Target, a PIN domain-containing protein from Archaea: MIGISVNLFFDTSVLVYAFDSSDGVKHKACIELIDKVHSKGEKIAISSQILMELYNVITQYISNPVSADNAAAIVSDFVDADGWIKLEYSALIAKRASLTASRSKIKIWDALIAETMREYGIITIVTENVKDFKKVPGIKVINPFK
Starting binder, a minibinder of 65 residues: MNEKQKQLILRKAILSVLRFSSLTLEQVKKQYEKLQELSEFFPDDEDVAFYLKKFKKAYKRKKKQ

Predicted starting complex, target first:
């Protein structure tokens, strides 16, 4: 009971859809969800890992890449925005992630997301990657596009 | 007004939505006015219409506070 948060954690792809309007249906769905959560006065969780992945994707892999300077400004906006909880991971969390990746047979970067969430008592992730995150004990998964 | 300018305004609108709870009434009003102007130049653009509606609603909400 104490230490479990009701906040939703958003994975990188959901932030990318919210930022990049090239898939209009998914873009609007992500924007509507963010607006809904924030209009209730609630915060959305992300992590330092998510911010770095976002930087990488928007500078390298979207149709209209953002310059390095603009990507840094976007990361800074998230860090400074009070509607977003910015989770961090230590070496101890990285150690736990390596064990989780092995035990649950998922990618190390997904395991790191899960163990970062767990350290802060956040149990629900919003992601398209339902299959992989469902393999992690104690994590609830929401697909924002269904 | 051109396609590059439209995309810059829409990008700022997207970033503003991410921060609505942190924005002042004046900040929301300023962006709403830019989207109104943009809709005059691009009246059939679905993304412009979407964000214009969002900022109109946000502006009304902030005014009531």
């Amino acid at each position: 009971m104490i230490g479990i948060s009701v906040n939703l954690f958003f994975d990188t792809s959901v932030l990318v859809y919210a930022f990049d309007s090239s898939d209009g249906v998914k873009h609007k769905a992500c924007i509507e969800l963010i607006d809904k959560v924030h209009s209730k006065g609630e915060k959305i969780a992300i992590s330092s890992q998510i911010l770095m992945e976002l930087y990488n994707v928007i500078t390298q892999y979207i149709s209209n890449p953002v310059s390095a300077d603009n990507a840094a400004a976007i990361v800074s906006d998230f860090v400074d925005a009070d509607g977003w909880i910015k989770l961090e991971y230590s070496a101890l969390i990285a150690k736990r992630a390596s064990l989780t990746a092995s035990r649950s047979k998922i990618k190390i970067w997904d395991a790191l997301i899960a163990e970062t969430m767990r350290e802060y008592g956040i149990i629900t992730i919003v992601t398209e990657n339902v299959k992989d995150f469902k393999k992690v004990p104690g994590i609830k998964v929401i697909n924002p596009f269904k | 007004m051109n396609e590059k300018q439209k995309q810059l305004i829409l990008r700022k609108a997207i970033l503003s939505v991410l921060r609505f709870s942190s924005l002042t009434l004046e900040q929301v009003k300023k962006q709403y006015e830019k989207l109104q102007e943009l809709s005059e130049f691009f009246p059939d653009d679905e993304d412009v219409a979407f964000y214009l509606k969002k900022f109109k609603k946000a502006y009304k909400r902030k005014k009531k506070q």

Let us begin with the site. The binder lays helix 1 and helix 3 against a patch built mostly from target helices, with F19, H27, K28, I31, E32, D35 and F78 prominent, and with the strand residue W84 and the loop residues A81 to G83 at one side. Greasy and charged residues sit close together here. In the starting design, the binder's L15 and L18 cover F19, I74 and F78, V17 meets I31, and F50 lies over K28, I31 and E32. D47 pairs with K28, K54 with E32 and D35, and Y51 hydrogen-bonds to H27. Structures and outcomes alike are computed, not measured, and any of them may be mistaken. Each round changes the best design so far, which we call the reference.

Could you kindly advise me whether E46L + F50I, both on helix 3, weakens or strengthens the grip of this binder on the target?

Prediction: Weakens it, by a large margin, so the reference stays. E46 has only a faint contact with the target's K28, while F50 covers K28, I31 and E32. The variant has no reliably modelled placement, so its new contacts cannot be read. Perhaps isoleucine, smaller and not aromatic, fills the space over K28 and I31 less well, but the two substitutions are not separated.

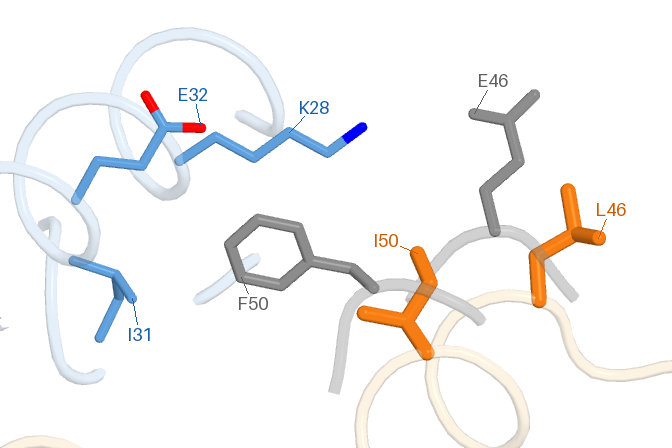
Close-up of E46L + F50I beside target residues K28, I31 and E32, with the old side chains gray, the new ones orange and the target's blue. These views use one predicted model apiece and draw its polar contacts as dashes; the text goes by what most predictions agree on, which may be fewer bonds.

Does F50L + K54Y strengthen or weaken the complex with the target?

Prediction: Weakens it, again by a large margin, and neither change is kept. In the reference, F50 covers K28, I31 and E32, while K54 packs on I31 and D35 and forms salt bridges with E32 and D35. The model offers no dependable pose for L50 and Y54. One inference is that tyrosine, having no positive charge, cannot replace the lysine's pairing with two acids. The share owed to F50L stays unknown.

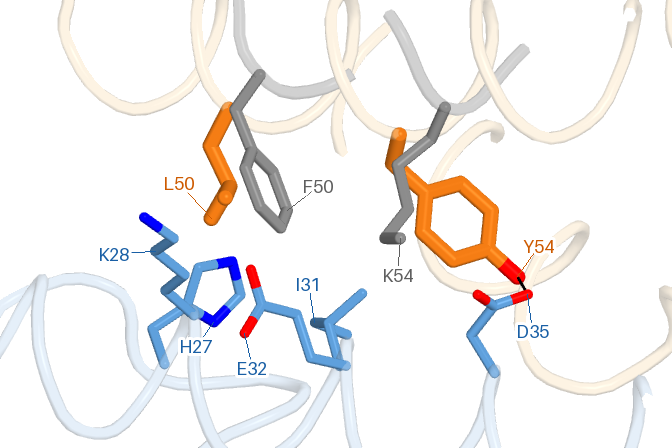
Close-up of F50L + K54Y with target residues H27, K28, I31, E32 and D35.

Here is a pair one turn of helix 3 apart, and I would really appreciate your view: does D47T + Y51K make the binder stick better to the target?

Prediction: No, it makes binding much worse, and the reference is unchanged. D47 forms a salt bridge with the target's K28, and Y51 hydrogen-bonds to H27. The variant's position is too uncertain to show what replaces them. Charge suggests a reason: threonine gives up the negative partner for K28, and K51 adds a positive charge to a neighborhood that already has one.

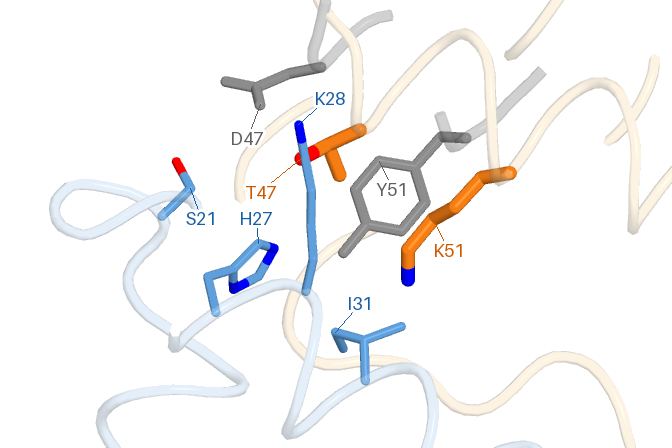
Close-up of D47T + Y51K, laid onto the earlier design's pose, with target residues S21, H27, K28 and I31.

How would you describe the impact of R11Q + K54R on binding?

Prediction: Negative, most likely, though not drastically so; the reference holds. R11 on helix 1 packs on F19, whereas Q11 only grazes N64, P65 and V66. On helix 3, R54 keeps the salt bridges to E32 and D35 but loses the lysine's packing on I31 and D35. L18 gains contact with F19. The lost packing may outweigh that gain, and it suggests that charge alone is not all that position 54 supplies.

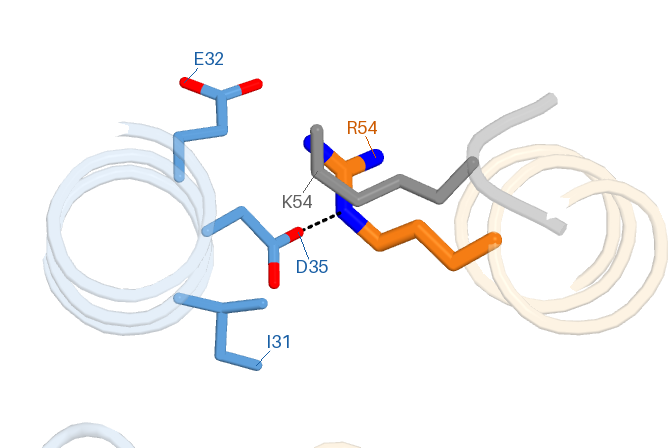
Close-up of K54R with target residues I31, E32 and D35.

Could you kindly advise me whether L8Q + S21P, both on helix 1, weakens or strengthens the binder's hold?

Prediction: Strengthens it, and by a large margin, so Q8 and P21 enter the reference. Residue 8 has no steady target contact before or after. S21 just brushes D82 and G83, while P21 packs on H38, D82 and G83. L18 gains F19 as I14 loses it. The larger, less polar proline plausibly accounts for the added packing, although the pair was tried together and L8Q could matter in some way the contacts do not show.

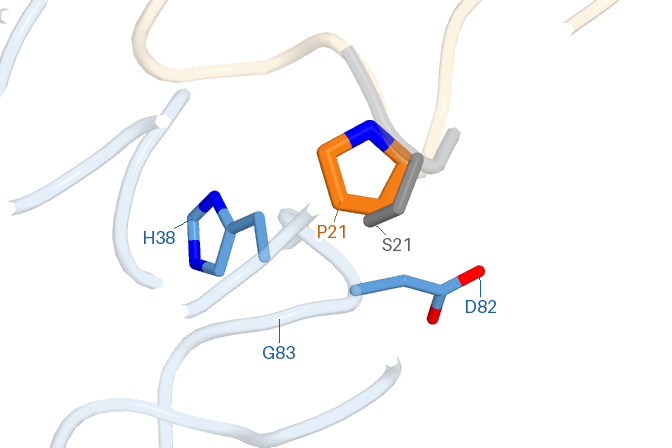
Close-up of S21P with target residues H38, D82 and G83.

Staying on helix 1, does L18I + F20V strengthen or weaken the complex?

Prediction: Weakens it, and heavily; L18 and F20 remain. L18 packs on F19 and I34, and its backbone hydrogen-bonds to W84. I18 keeps F19 and that backbone bond, exchanges I34 for F78 and W84, and R19 gains a salt bridge with D77. F20, which has a slight contact with D35, becomes a valine with no steady one. These contacts do not explain so large a fall, and the pair leaves open which substitution causes it.

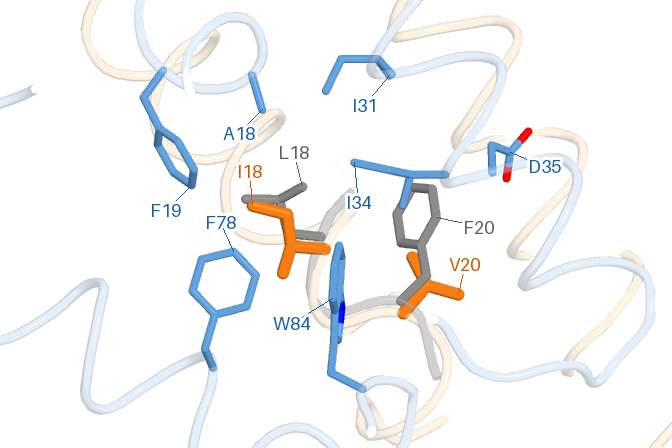
Close-up of L18I + F20V with target residues A18, F19, I31, I34, D35, F78 and W84.

Now a single substitution in the middle of helix 1: does I14A make the binder stick better to the target?

Prediction: Yes, it improves binding, and A14 joins the reference. I14 packs on H27; A14 makes only light contact with A18, H27 and I31. Around it, the side chain of R11 gains a hydrogen bond to the backbone of F19, V17 reaches D35 and L18 reaches A18, while F50 gives up E32. Being small, alanine may leave its neighbors more room, which would fit these gains. Since nothing else changes, the improvement belongs to this substitution.

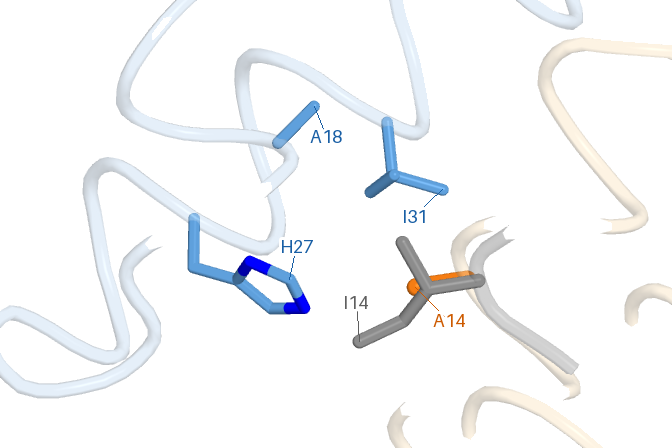
Close-up of I14A with target residues A18, H27 and I31.

How would you describe the impact of L18M + R19Y on binding?

Prediction: Negligible, most likely, so the reference carries on with L18 and R19. M18 reproduces every listed contact of the leucine: A18, F19, I34, W84 and the backbone hydrogen bond to W84. R19 packs on D77, and Y19 keeps that while adding F78 and A81. F20 loses D35. Leucine and methionine are similar in size and greasiness, which may be why the swap costs little, though two opposing effects could also cancel.

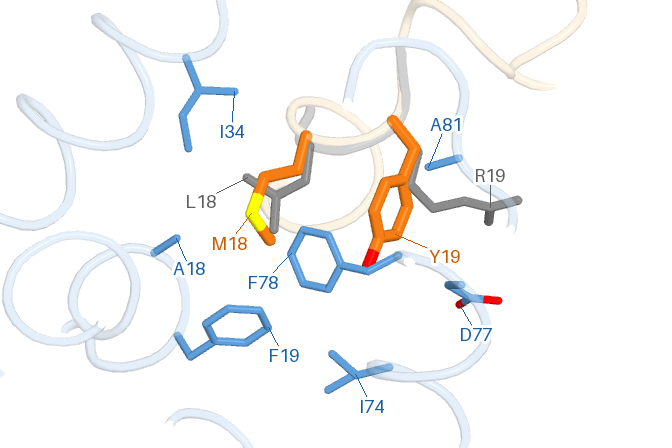
Close-up of L18M + R19Y with target residues A18, F19, I34, I74, D77, F78 and A81.

Would A14P + Y51N, one change on each of the two contacting helices, weaken or strengthen the grip?

Prediction: Weakens it, by a wide margin, and both are dropped. A14 lightly touches A18, H27 and I31; Y51 hydrogen-bonds to H27 and packs on I31. No trustworthy arrangement emerges for the variant. Proline tends to disrupt the middle of a helix, and asparagine lacks tyrosine's aromatic ring, so either could be responsible.

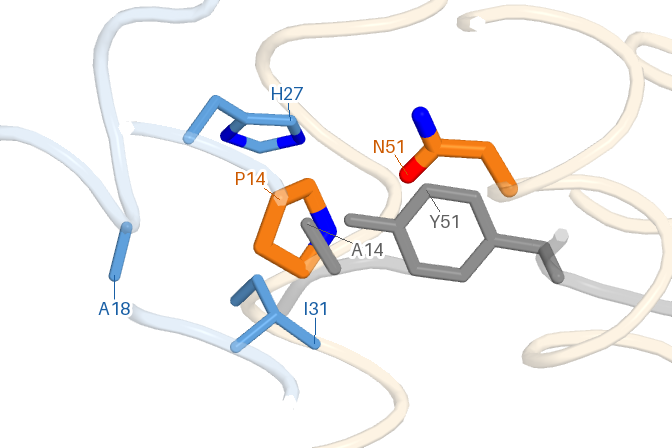
Close-up of A14P + Y51N with target residues A18, H27 and I31.

Does F50W + Y51F, an exchange of aromatics on helix 3, strengthen or weaken the complex?

Prediction: Weakens it, to a moderate degree, and F50 and Y51 stay. W50 packs on K28 and I31 just as F50 does. F51 still packs on I31 but loses the hydrogen bond to H27, and K54 no longer packs on D35. Phenylalanine has no hydroxyl, so the missing bond is a likely contributor, but the bulkier tryptophan cannot be cleared.

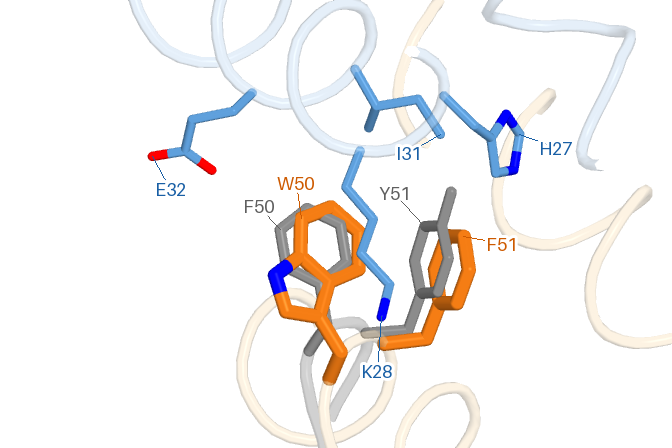
Close-up of F50W + Y51F with target residues H27, K28, I31 and E32.

Next, a charge gives way to a greasy side chain: does D47I + A58L make the binder stick better?

Prediction: Yes, it improves binding, and both substitutions are carried forward. D47 holds a salt bridge with K28; I47 loses it and instead packs on H27 and K28. A58 has no steady contact, and L58 lightly meets D35. L18 also gains F78, F50 regains E32 and Y51 packs on H27, while R11 loses its bond to F19's backbone and F20 loses D35. It seems greasy contact can stand in for the salt bridge here, with some credit possibly due to L58.

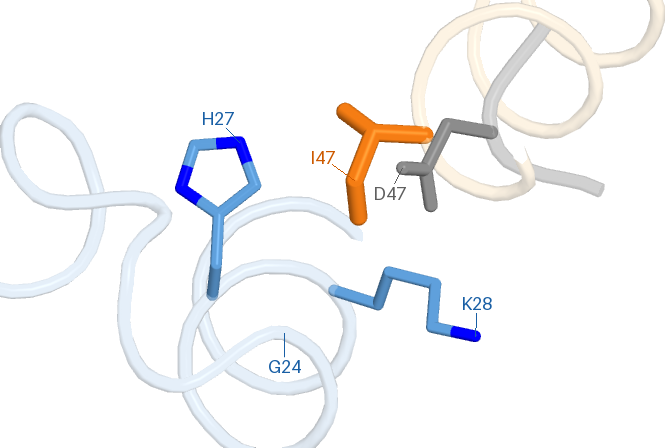
Close-up of D47I with target residues G24, H27 and K28.

How would you describe the impact of V17M, alone on helix 1, on binding?

Prediction: Negative, most likely, and strongly so; V17 stays. The valine packs on I31, and M17 packs on both I31 and D35, so the position itself gains contact. R11 regains its bond to F19's backbone and R19 forms a salt bridge with D77. Elsewhere, L18 loses F78, the side chain of S22 loses a hydrogen bond to D82's backbone, and R61 loses its salt bridge with D35. The longer methionine may disturb its surroundings more than it helps locally.

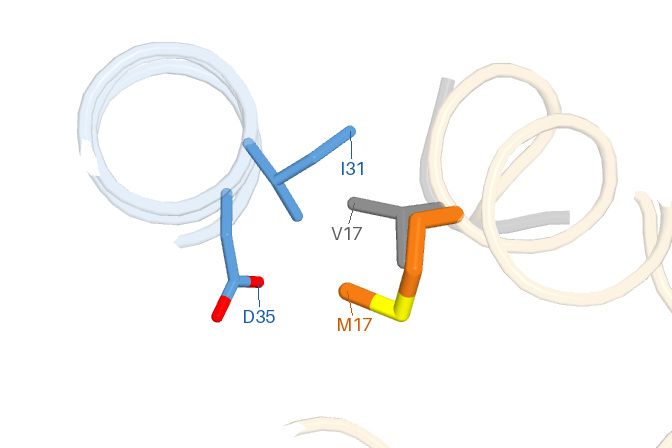
Close-up of V17M with target residues I31 and D35.

Could you kindly advise me whether P21H + K54H weakens or strengthens the binder's grip?

Prediction: Weakens it, by a large margin, so P21 and K54 remain. P21 packs on H38 and D82. H21 keeps H38, adds a side-chain hydrogen bond to its backbone, and loses D82. K54 pairs with E32 and D35, whereas H54 only packs on D35. L18 loses A18, S22 its bond to D82's backbone and R61 its packing on S39; R11 regains F19's backbone. Histidine carries less dependable positive charge than lysine, a plausible part of the loss, but the two changes are not separated.

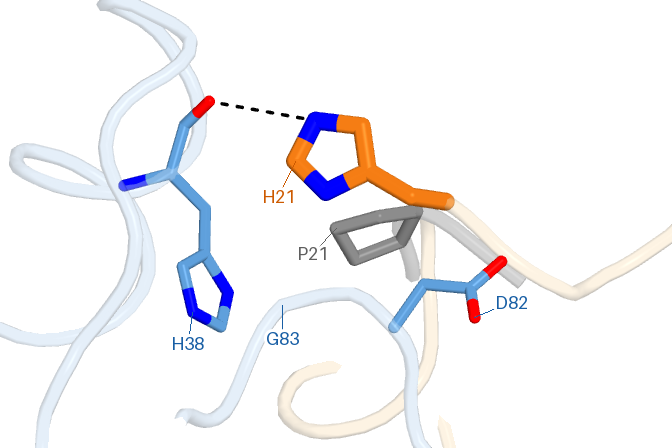
Close-up of P21H with target residues H38, D82 and G83.

Further along helix 3, does L58M + R61Y strengthen or weaken the complex?

Prediction: Weakens it, substantially, and the reference keeps L58 and R61. L58 has a light touch on D35 that M58 loses. R61 forms a salt bridge with D35 and packs on S39; Y61 has no steady contact. K54 gains I31 and R11 regains F19's backbone, but L18 loses A18 and S22 its bond to D82's backbone. Tyrosine cannot supply the arginine's positive charge to D35, a likely part of the cost.

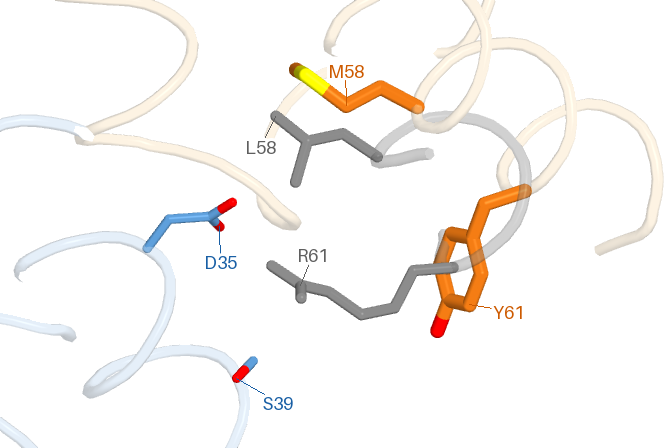
Close-up of L58M + R61Y with target residues D35 and S39.

Let us return to position 50 with a single change: does F50P make the binder stick better to the target?

Prediction: No, it makes binding far worse, and F50 stays. The phenylalanine packs on K28, I31 and E32. With proline there, the model cannot place the binder with any assurance. Proline fits poorly within a helix and is also not aromatic, so backbone and side chain may both suffer. This time, no other substitution shares the blame.

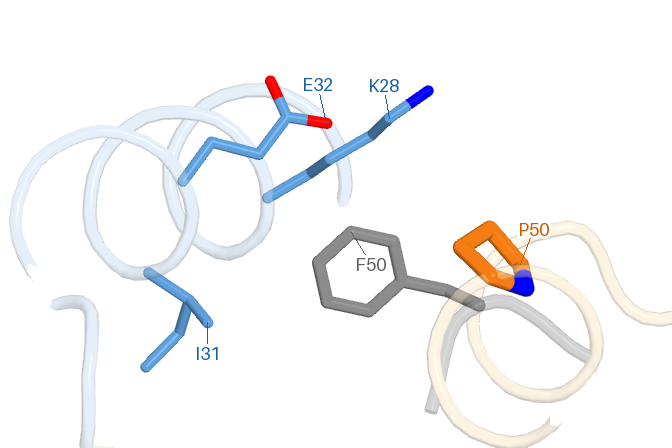
Close-up of F50P with target residues K28, I31 and E32.

How would you describe the impact of L15P + F50Y, one on each contacting helix?

Prediction: Negative, most likely, and severely so; neither is adopted. L15 packs on F19 and I74, and F50 on K28, I31 and E32. The variant's pose is too doubtful to show what survives. Proline inside helix 1 is a reasonable suspect, since it tends to break helices and removes a greasy leucine, but tyrosine's added polarity at 50 may also count.

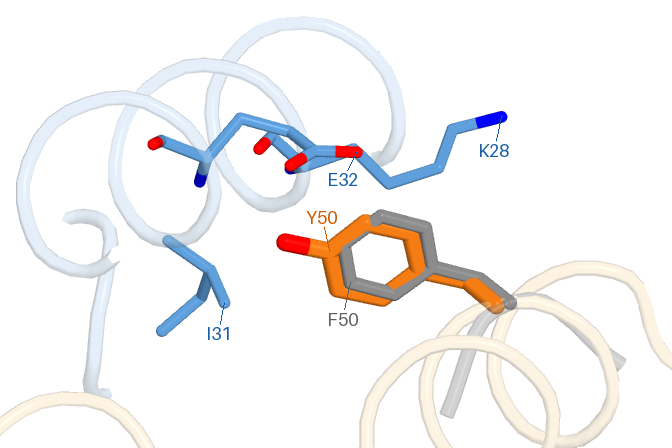
Close-up of F50Y, laid onto the earlier design's pose, with target residues K28, I31 and E32.

Would L18I + K54M weaken or strengthen the grip?

Prediction: Strengthens it, so I18 and M54 join the reference. I18 keeps F19, F78, W84 and the backbone hydrogen bond to W84, but loses A18 and I34. K54 gives up its salt bridges with E32 and D35; M54 packs on I31, E32 and D35. K57 gains a salt bridge with D35, and S22 packs on D82 while losing the bond to its backbone. R11 loses a bond to N64's backbone. Greasy packing by M54, with K57 supplying charge, may compensate for the lost lysine, but the credit is shared with L18I.

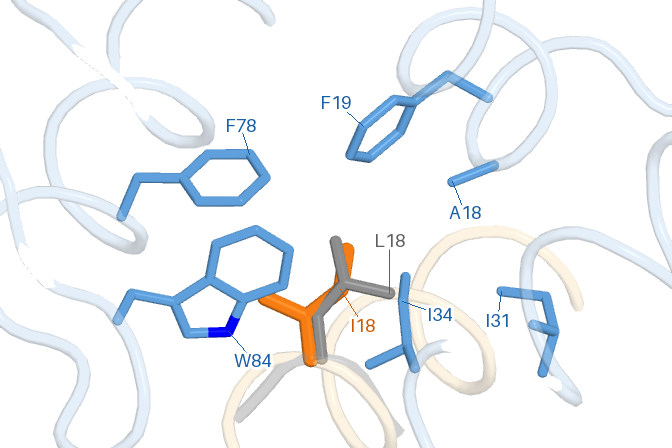
Close-up of L18I with target residues A18, F19, I31, I34, F78 and W84.

What of two neighbors on helix 1: does V17W + I18G strengthen or weaken the complex?

Prediction: Weakens it, by a large margin, and V17 and I18 stay. V17 packs on I31; I18 packs on F19, F78 and W84 and hydrogen-bonds to W84 through its backbone. The variant yields no pose worth relying on. Glycine has no side chain with which to cover those aromatics, and tryptophan is far larger than valine, so either may do the damage.

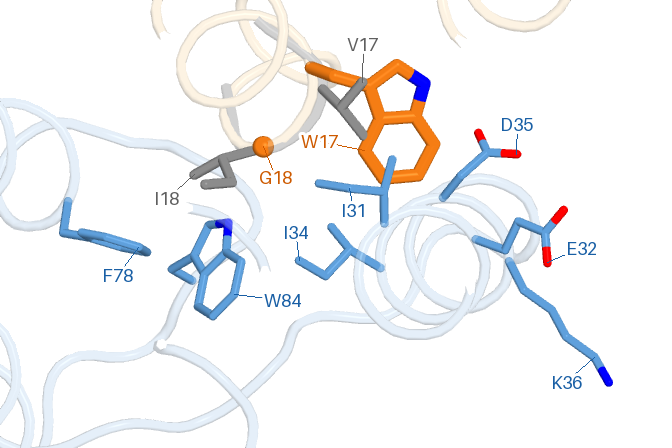
Close-up of V17W + I18G, laid onto the earlier design's pose, with target residues I31, E32, I34, D35, K36, F78 and W84.

Does R19Y + E46Y make the binder stick better to the target?

Prediction: No, it makes binding worse, though not hugely, and R19 and E46 remain. R19 packs on D77; Y19 keeps that and adds a side-chain hydrogen bond to I74's backbone. E46's faint touch on K28 disappears with Y46. R11 gains bonds to the backbones of F19 and N64, V17 gains D35, and S22 loses D82. On balance the contacts look no poorer, so they do not explain the decline.

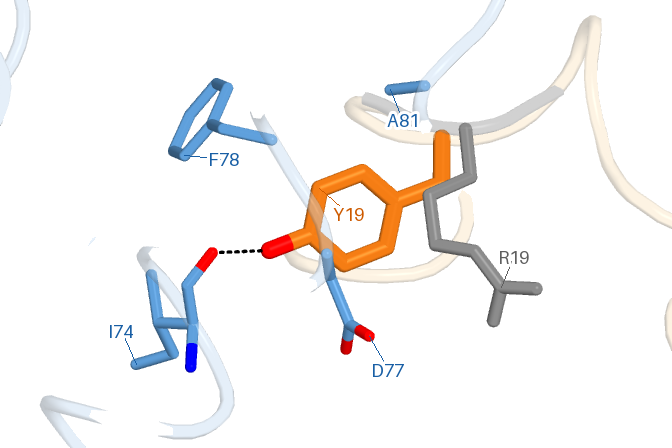
Close-up of R19Y with target residues I74, D77, F78 and A81.

The best design overall is therefore the reference with Q8, A14, I18, P21, I47, M54 and L58, predicted to bind far better than the start: MNEKQKQQILRKAALSVIRFPSLTLEQVKKQYEKLQELSEFFPDDEIVAFYLKMFKKLYKRKKKQ

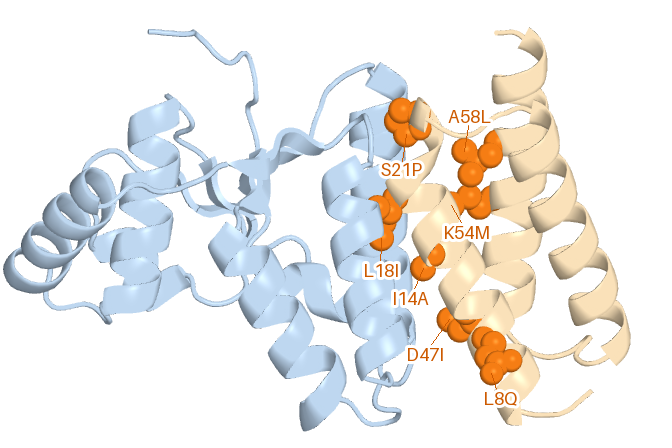
The whole final complex, with the target pale blue, the binder pale orange and the side chains that differ from the start shown as orange spheres.

What, then, does this target want from a binder? The predictions favor a greasy face on helix 1: L15 over F19 and I74, a compact V17 against I31, and I18 or a similar side chain near F19, F78 and W84. Methionine at 17 is costly by itself. At 18, leucine and methionine look nearly interchangeable, while isoleucine falls in one pairing and rises in another, so its own value is unsettled. Alanine at 14 is favored over isoleucine on its own evidence, and proline at 21 is promising beside H38 and D82.

On helix 3, the predictions favor F50 over K28, I31 and E32, and Y51 beside H27 and I31. Every replacement tried at either position accompanies a decline, though only F50P is tested alone. Greasy I47 and M54 appear in improved designs despite the salt bridges they give up, each with a partner change that may share the credit. Positive charge still seems useful near the target's acids, with K57 and R61 facing D35. R19 beside D77 is less clear, since tyrosine there accompanies one neutral result and one loss.

What to avoid? Proline within the contacting stretches of either helix, most clearly at 50, and swaps that strip away aromatic or greasy cover. A longer list of local contacts is no guarantee either: V17M gains one at its own position and is still predicted to bind far worse.